The target is the small CoxS/CutS-like subunit of a bacterial aerobic-type carbon monoxide dehydrogenase: MGEIEKISLWVIVNGVVHEDLVDPRLLLSDYLRINLGLTGTHVGCEHGVCGSCTILVDGASSRSCLMLAVQANGLEICTVESLGSPDNLNPLQKAFNENHGLQCGFCTPGMLMTSTEMLQKYPLKTDEEIRELLSGNLCRCTGYQGIVDAVRECARKRDAGVISIEDISPRTERSL

The starting design is a 72-residue minibinder: QTMKEAVEEFMKKAENTSYKQFEKDIRDFLIDLVDKFYTPENQEEFLKSLKEMYKEFQPLYEKLEYDYEYNQ

Predicted complex (target, then binder):
Amino acid sequence: MGEIEKISLWVIVNGVVHEDLVDPRLLLSDYLRINLGLTGTHVGCEHGVCGSCTILVDGASSRSCLMLAVQANGLEICTVESLGSPDNLNPLQKAFNENHGLQCGFCTPGMLMTSTEMLQKYPLKTDEEIRELLSGNLCRCTGYQGIVDAVRECARKRDAGVISIEDISPRTERSL
Amino acid sequence: QTMKEAVEEFMKKAENTSYKQFEKDIRDFLIDLVDKFYTPENQEEFLKSLKEMYKEFQPLYEKLEYDYEYNQ
Repeated sequence: MGEIEKISLWVIVNGVVHEDLVDPRLLLSDYLRINLGLTGTHVGCEHGVCGSCTILVDGASSRSCLMLAVQANGLEICTVESLGSPDNLNPLQKAFNENHGLQCGFCTPGMLMTSTEMLQKYPLKTDEEIRELLSGNLCRCTGYQGIVDAVRECARKRDAGVISIEDISPRTERSL
Repeated sequence: QTMKEAVEEFMKKAENTSYKQFEKDIRDFLIDLVDKFYTPENQEEFLKSLKEMYKEFQPLYEKLEYDYEYNQ
């Protein structure tokens, strides 16, 4: 195939507008990691860790390694970098840390993004429901039960009014 | 060959693939679709077609992930 003319991409990533010229063959995961330097998104299928490339696209979990960058044109993307910082973790990140869900850093970004969507959209009343919704994010390193425990903790706190949905949602201020 | 025909052909082959091979195949297929069918003039229609294609892939992808997770 010959050279393909680059096209304009307009996308909001972690609250920042980006306008770039991109090869229409560029994968979204490569755009995020290489063009924007957002390396918190991992591509893990070759390492047996599927779902590690999960991000939020307009608030819905999507696998960035199975999307072209141009598919995100006009949309808003949130990656793990938008959830918090080392000095200001959100409650879900704290729960992952406290429940030993961070044993392997490779799967954690995808697990956090999936868990964020779950807390926003689902009752999460039982561990069975939590496991079912997480099943698309494989973790072979350990800590899967720790991730379930962390999500359950946050769901209980959400239901009790101790934390709000906004507390665990991507941040728009410069905490990133 | 139309894009719809290419997608249908890909889906038929994918029914007999492994999870790891399916992910590699879908990425290569997306690039092939761009090479064969994308122009700047048809961008909106091309992206709409990709969105519909992804909806068709999702159930198969989820089944293959489930099989991989519980058989590994």

The binder meets the site mainly through its second and third helices. Helix 2 and the following loop cover target Ile7, Pro24 and Arg25, with a salt bridge from binder Asp35 to Arg25. Helix 3 lies against target Arg63, Leu66, Val70 and Gln71. All structures and binding effects described here are computed, not measured.

What does L50A, a smaller side chain in helix 3, do?

Result: Predicted binding is stronger, and this candidate becomes the running best. Leu50 touches target Gln71, while Ala50 meets both Val70 and Gln71. The binder shifts, its Tyr19 gaining a hydrogen bond to target Arg63 and its Leu30 reaching target Met67. Less bulk may let the helices settle more snugly.

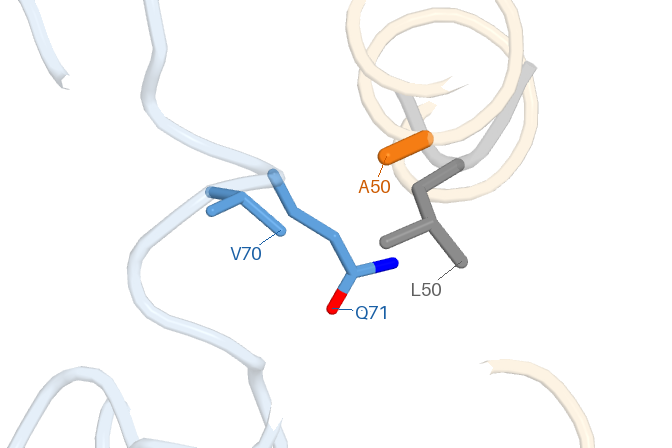
L50A beside target Val70 and Gln71, with the old binder laid onto the new pose (old side chain gray, new orange, target residues blue). Throughout, dashed lines are the polar contacts of just the one model drawn; the text goes by what most predictions agree on, which may be fewer bonds.

How does L30I/I31R/Y68R fare?

Result: It comes out far behind in the prediction, with no reliable placement on the target. In the running best, Leu30 rests on target Met67 and Leu68, Ile31 lies against target Arg25, and Tyr68 grazes target Leu138. Arg31 might repel Arg25, but the edits' effects cannot be separated.

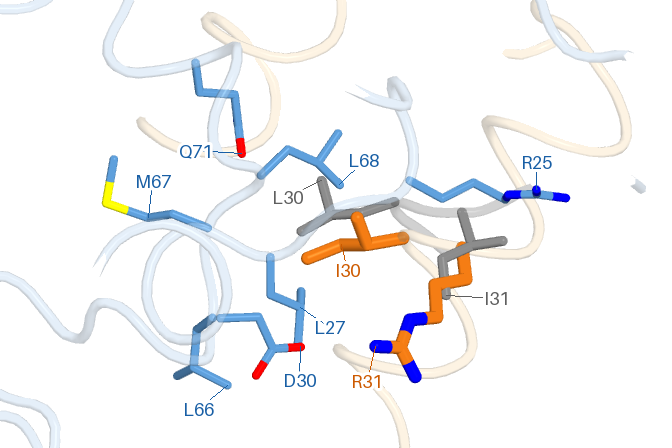
L30I/I31R near target Arg25, Met67 and Leu68.

What happens with Y19H/L47A/Y54Q?

Result: Predicted binding is much weaker, and the pose is uncertain. Before the edits, Tyr19 hydrogen-bonds to target Arg63, and Leu47 contacts target Ile7, Val70 and Asn73. Tyr54 sits among target Val57, Met67, Gln71 and Leu75 and hydrogen-bonds to Ser62. Together, the smaller replacements probably remove too much packing surface.

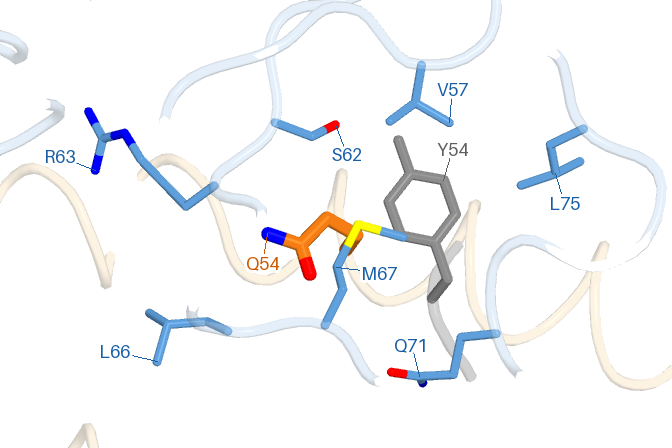
Y54Q among target Val57, Ser62, Met67, Gln71 and Leu75.

What if E65Q removes a charge from helix 3?

Result: Predicted binding is about the same, so the running best stays. Glu65 forms a salt bridge with target Arg63, whereas Gln65 hydrogen-bonds to the backbone of target Gly136. One polar interaction may offset the other.

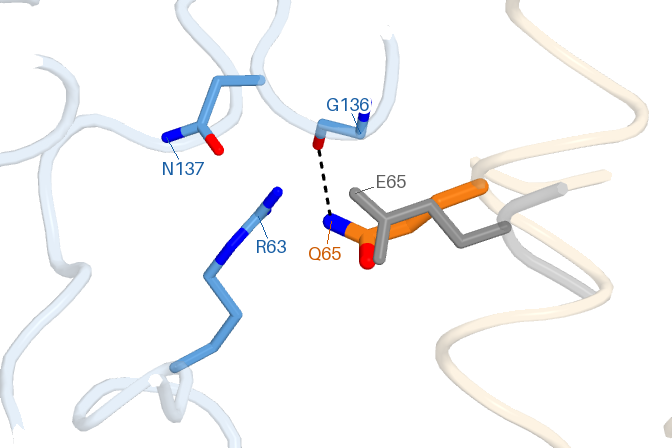
E65Q near target Arg63 and Gly136.

How does Q43M/L47Q/E69D compare?

Result: The candidate falls behind in the prediction. Met43 keeps the contact with target Ile7, and Asp69 trades target Leu138 for hydrogen bonds to Ser135 and Gly136. Gln47 bonds to the backbone of target Ser8 but loses Val70. The new bonds may not repay the lost nonpolar packing, though no edit is isolated.

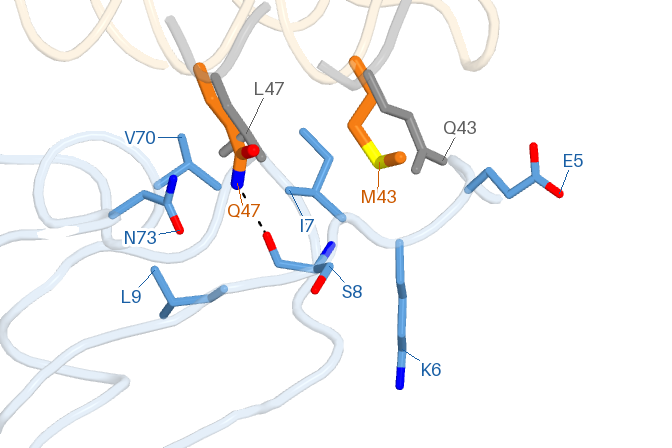
Q43M/L47Q near target Ile7, Ser8, Val70 and Asn73.

What comes of D35L/A50Y/Q58Y?

Result: These edits are predicted to diminish binding sharply, leaving no dependable pose. Leu35 cannot keep the salt bridge to target Arg25, and Tyr50 adds a ring where alanine fits against target Val70 and Gln71. Either could matter, as could enlarging Gln58, which only brushes target Ser61 and Ser62.

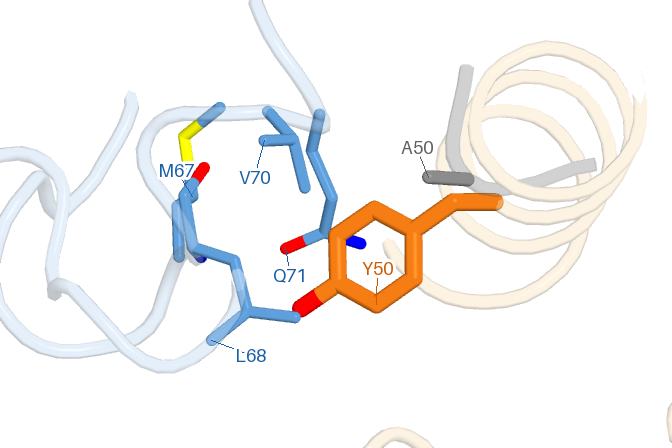
A50Y, laid onto the earlier pose, beside target Val70 and Gln71.

What does Y38W do in the binder's loop?

Result: Predicted binding is weaker. Both rings touch target Ile4 and Pro24, but tryptophan loses Ile7 and the hydrogen bond to the Glu5 backbone, although it rests against Glu5. Tyrosine's shape and hydroxyl seem better matched here.

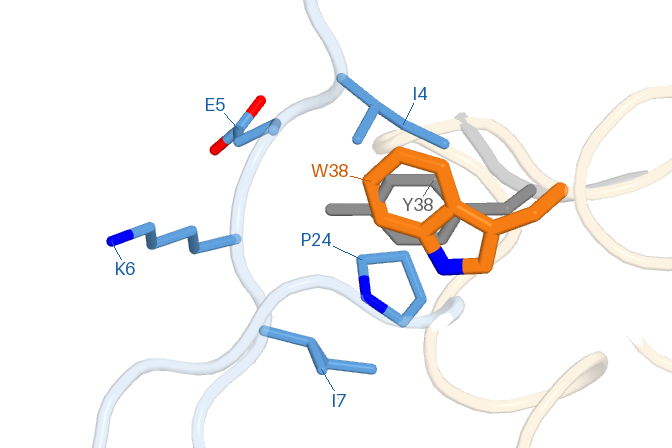
Y38W among target Ile4, Glu5, Ile7 and Pro24.

And F57V, in helix 3?

Result: It comes out behind in the prediction. Phe57 only skims target Gln71, and Val57 has no stable contact. Binder Tyr19 also loses its bond to target Arg63, so the ring may help position other residues.

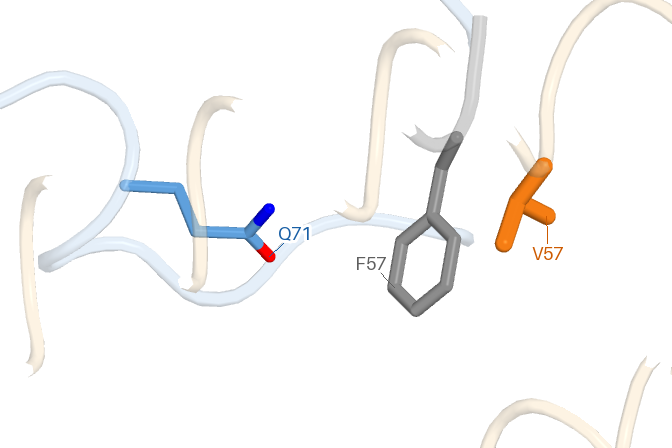
F57V near target Gln71.

What is the effect of F46Q?

Result: Predicted binding is far weaker, and the binder cannot be placed reliably. Phe46's faint contacts with target Ile7, Pro24 and Val70 do not explain so large a loss. The ring may support the binder's own fold.

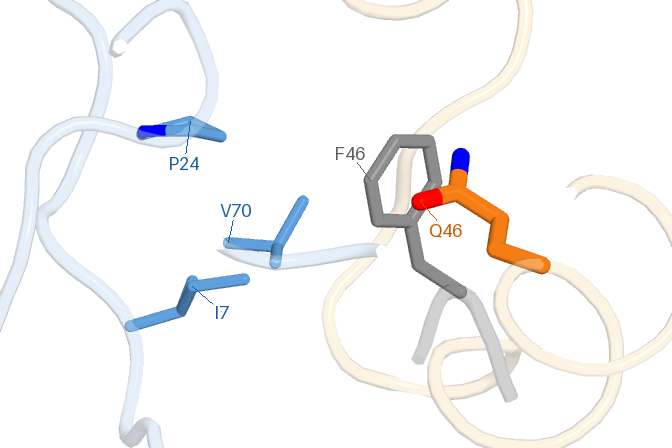
F46Q near target Ile7, Pro24 and Val70.

What if L30D puts an acid in helix 2?

Result: The candidate lands far behind in the prediction, without a trustworthy pose. Leu30 covers target Met67 and Leu68, and burying a charge against these nonpolar side chains is probably costly.

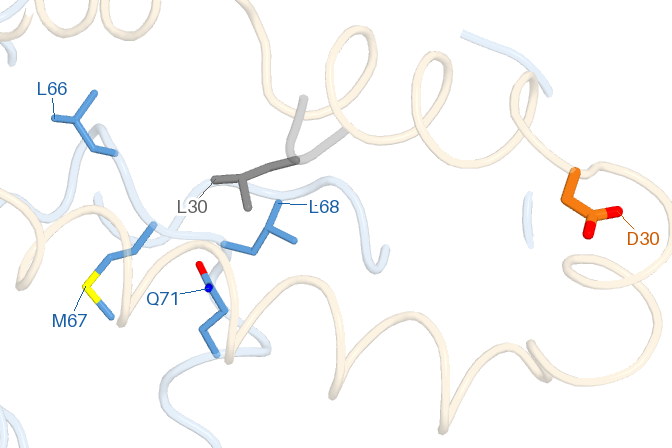
L30D, laid onto the earlier pose, beside target Met67 and Leu68.

How about L30Y at the same position?

Result: It is predicted to diminish binding. Tyr30 keeps target Leu68 and hydrogen-bonds to Gln71 and the Leu66 backbone, but loses Met67. As with aspartate, the inference is that this patch prefers leucine's shape and nonpolar surface.

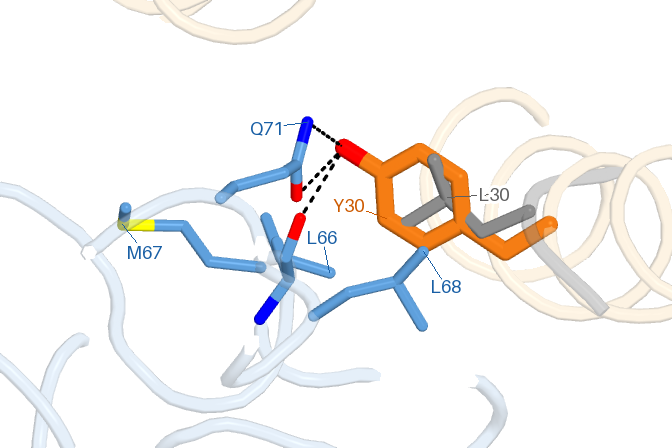
L30Y among target Leu66, Met67, Leu68 and Gln71.

What does I31N change?

Result: Predicted binding weakens. Ile31 lies against target Arg25, which Asn31 hardly reaches. A nonpolar side chain may better suit the carbon stretch of that arginine.

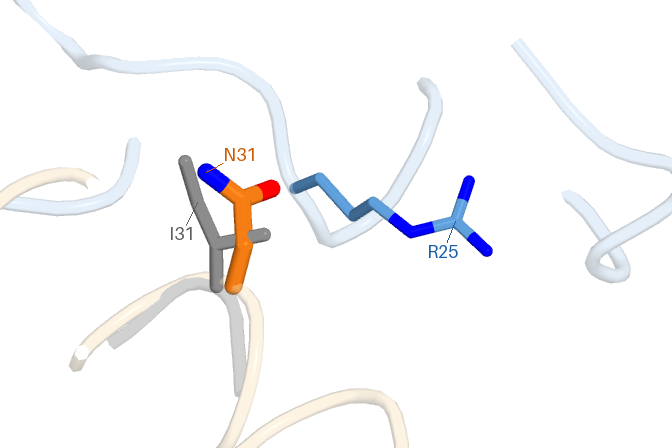
I31N beside target Arg25.

How does E69Y fare near the binder's C-terminus?

Result: It comes out ahead in the prediction and joins L50A in the running best. Tyr69 retains target Ser135 and Leu138, adds Gly136, and hydrogen-bonds to the Val49 backbone. A ring with a polar tip plausibly suits these loops by offering both packing and reach.

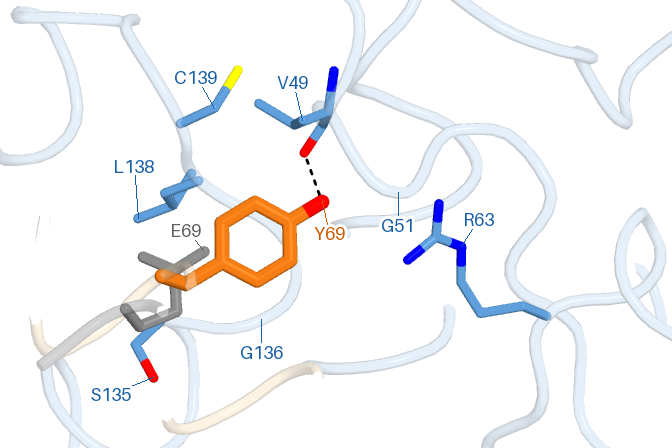
E69Y among target Val49, Ser135, Gly136 and Leu138.

What happens with Q58N/E62H?

Result: The pair is predicted to boost binding and is carried forward. Gln58 scarcely meets the target, and Glu62 has no lasting contact. Both replacements hydrogen-bond to the backbone of target Ser61, with Asn58 also bonding to target Ser62 and His62 to the Ser61 side chain. This network appears to outweigh bonds lost by binder Tyr19 and Arg27, though neither edit can be credited alone.

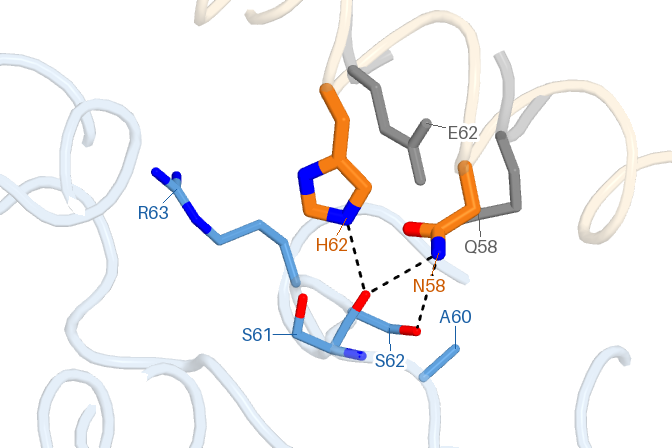
Q58N/E62H beside target Ser61 and Ser62.

What does F46Q do on this updated design?

Result: Predicted binding is again much weaker, with the pose unresolved. Here Phe46 merely grazes target Val70, so a structural role remains likelier than a direct one.

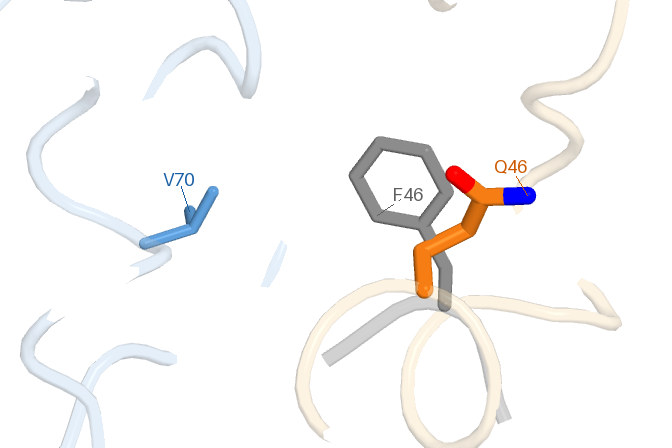
F46Q, laid onto the earlier pose, near target Val70.

What if V34M lengthens a side chain in helix 2?

Result: The candidate falls far behind in the prediction and has no reliable pose. Val34 sits against target Pro24 and Arg25, where there may be no room for methionine.

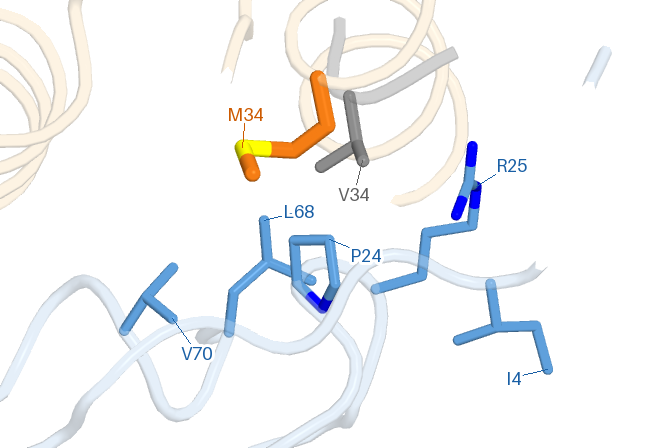
V34M beside target Pro24 and Arg25.

How does E56L/E65I/Y66R compare?

Result: Predicted binding is stronger, making this the running best. Arg66 forms a salt bridge with target Glu132, which Tyr66 simply leans on. Ile65 keeps target Gly136 but gives up the Arg63 salt bridge, and position 56 has no steady contact either way. Binder Arg27 gains a bond to the target Glu46 backbone, while binder Tyr69 loses target Leu138. The new charge pair may contribute, but its effect is not isolated.

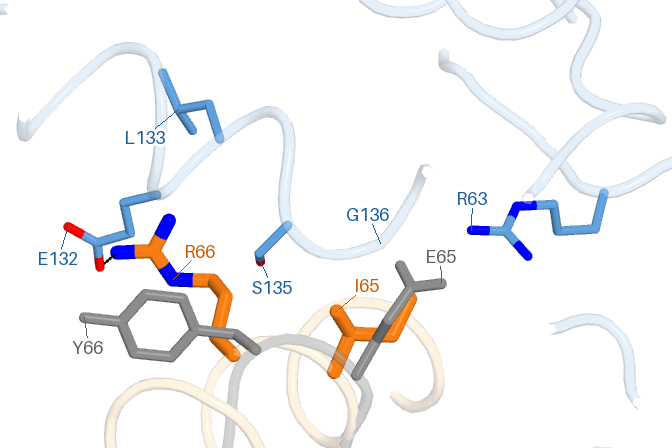
E65I/Y66R near target Arg63, Glu132 and Gly136.

The overall best carries L50A/E56L/Q58N/E62H/E65I/Y66R/E69Y and comes out far ahead of the start in the prediction, with a confidently modelled interface: QTMKEAVEEFMKKAENTSYKQFEKDIRDFLIDLVDKFYTPENQEEFLKSAKEMYKLFNPLYHKLIRDYYYNQ

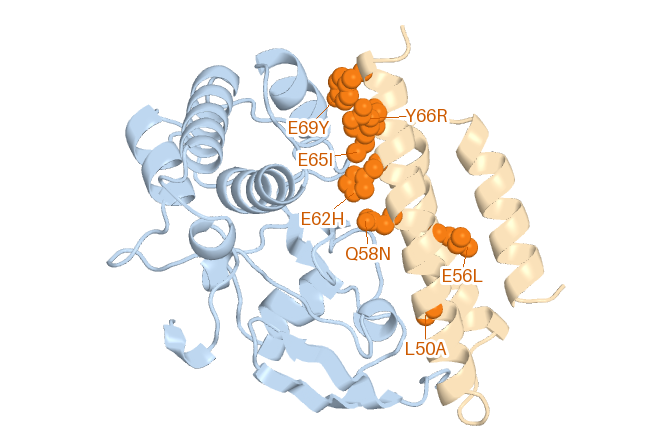
The final complex, with the target pale blue, the binder pale orange and side chains that differ from the start as orange spheres.

What does this target want from a binder?

The predictions favor a closely fitted, largely nonpolar center: binder Leu30 on target Met67 and Leu68, binder Ile31 and Val34 along target Arg25, and binder Leu47 and a small Ala50 by target Val70. Binder Tyr38, Tyr54 and Tyr61 combine ring packing with hydrogen bonds.

Around that center, they favor polar partners for target Ser61 and Ser62, supplied jointly by binder Asn58 and His62, and a tyrosine at binder position 69 near target Ser135. The best design also pairs its Asp35 with target Arg25 and its Arg66 with target Glu132.

They disfavor an acid or tyrosine at binder position 30, asparagine at 31, methionine at 34 and tryptophan at 38. They also favor keeping binder Phe46 and Phe57, even though these rings hardly touch the target.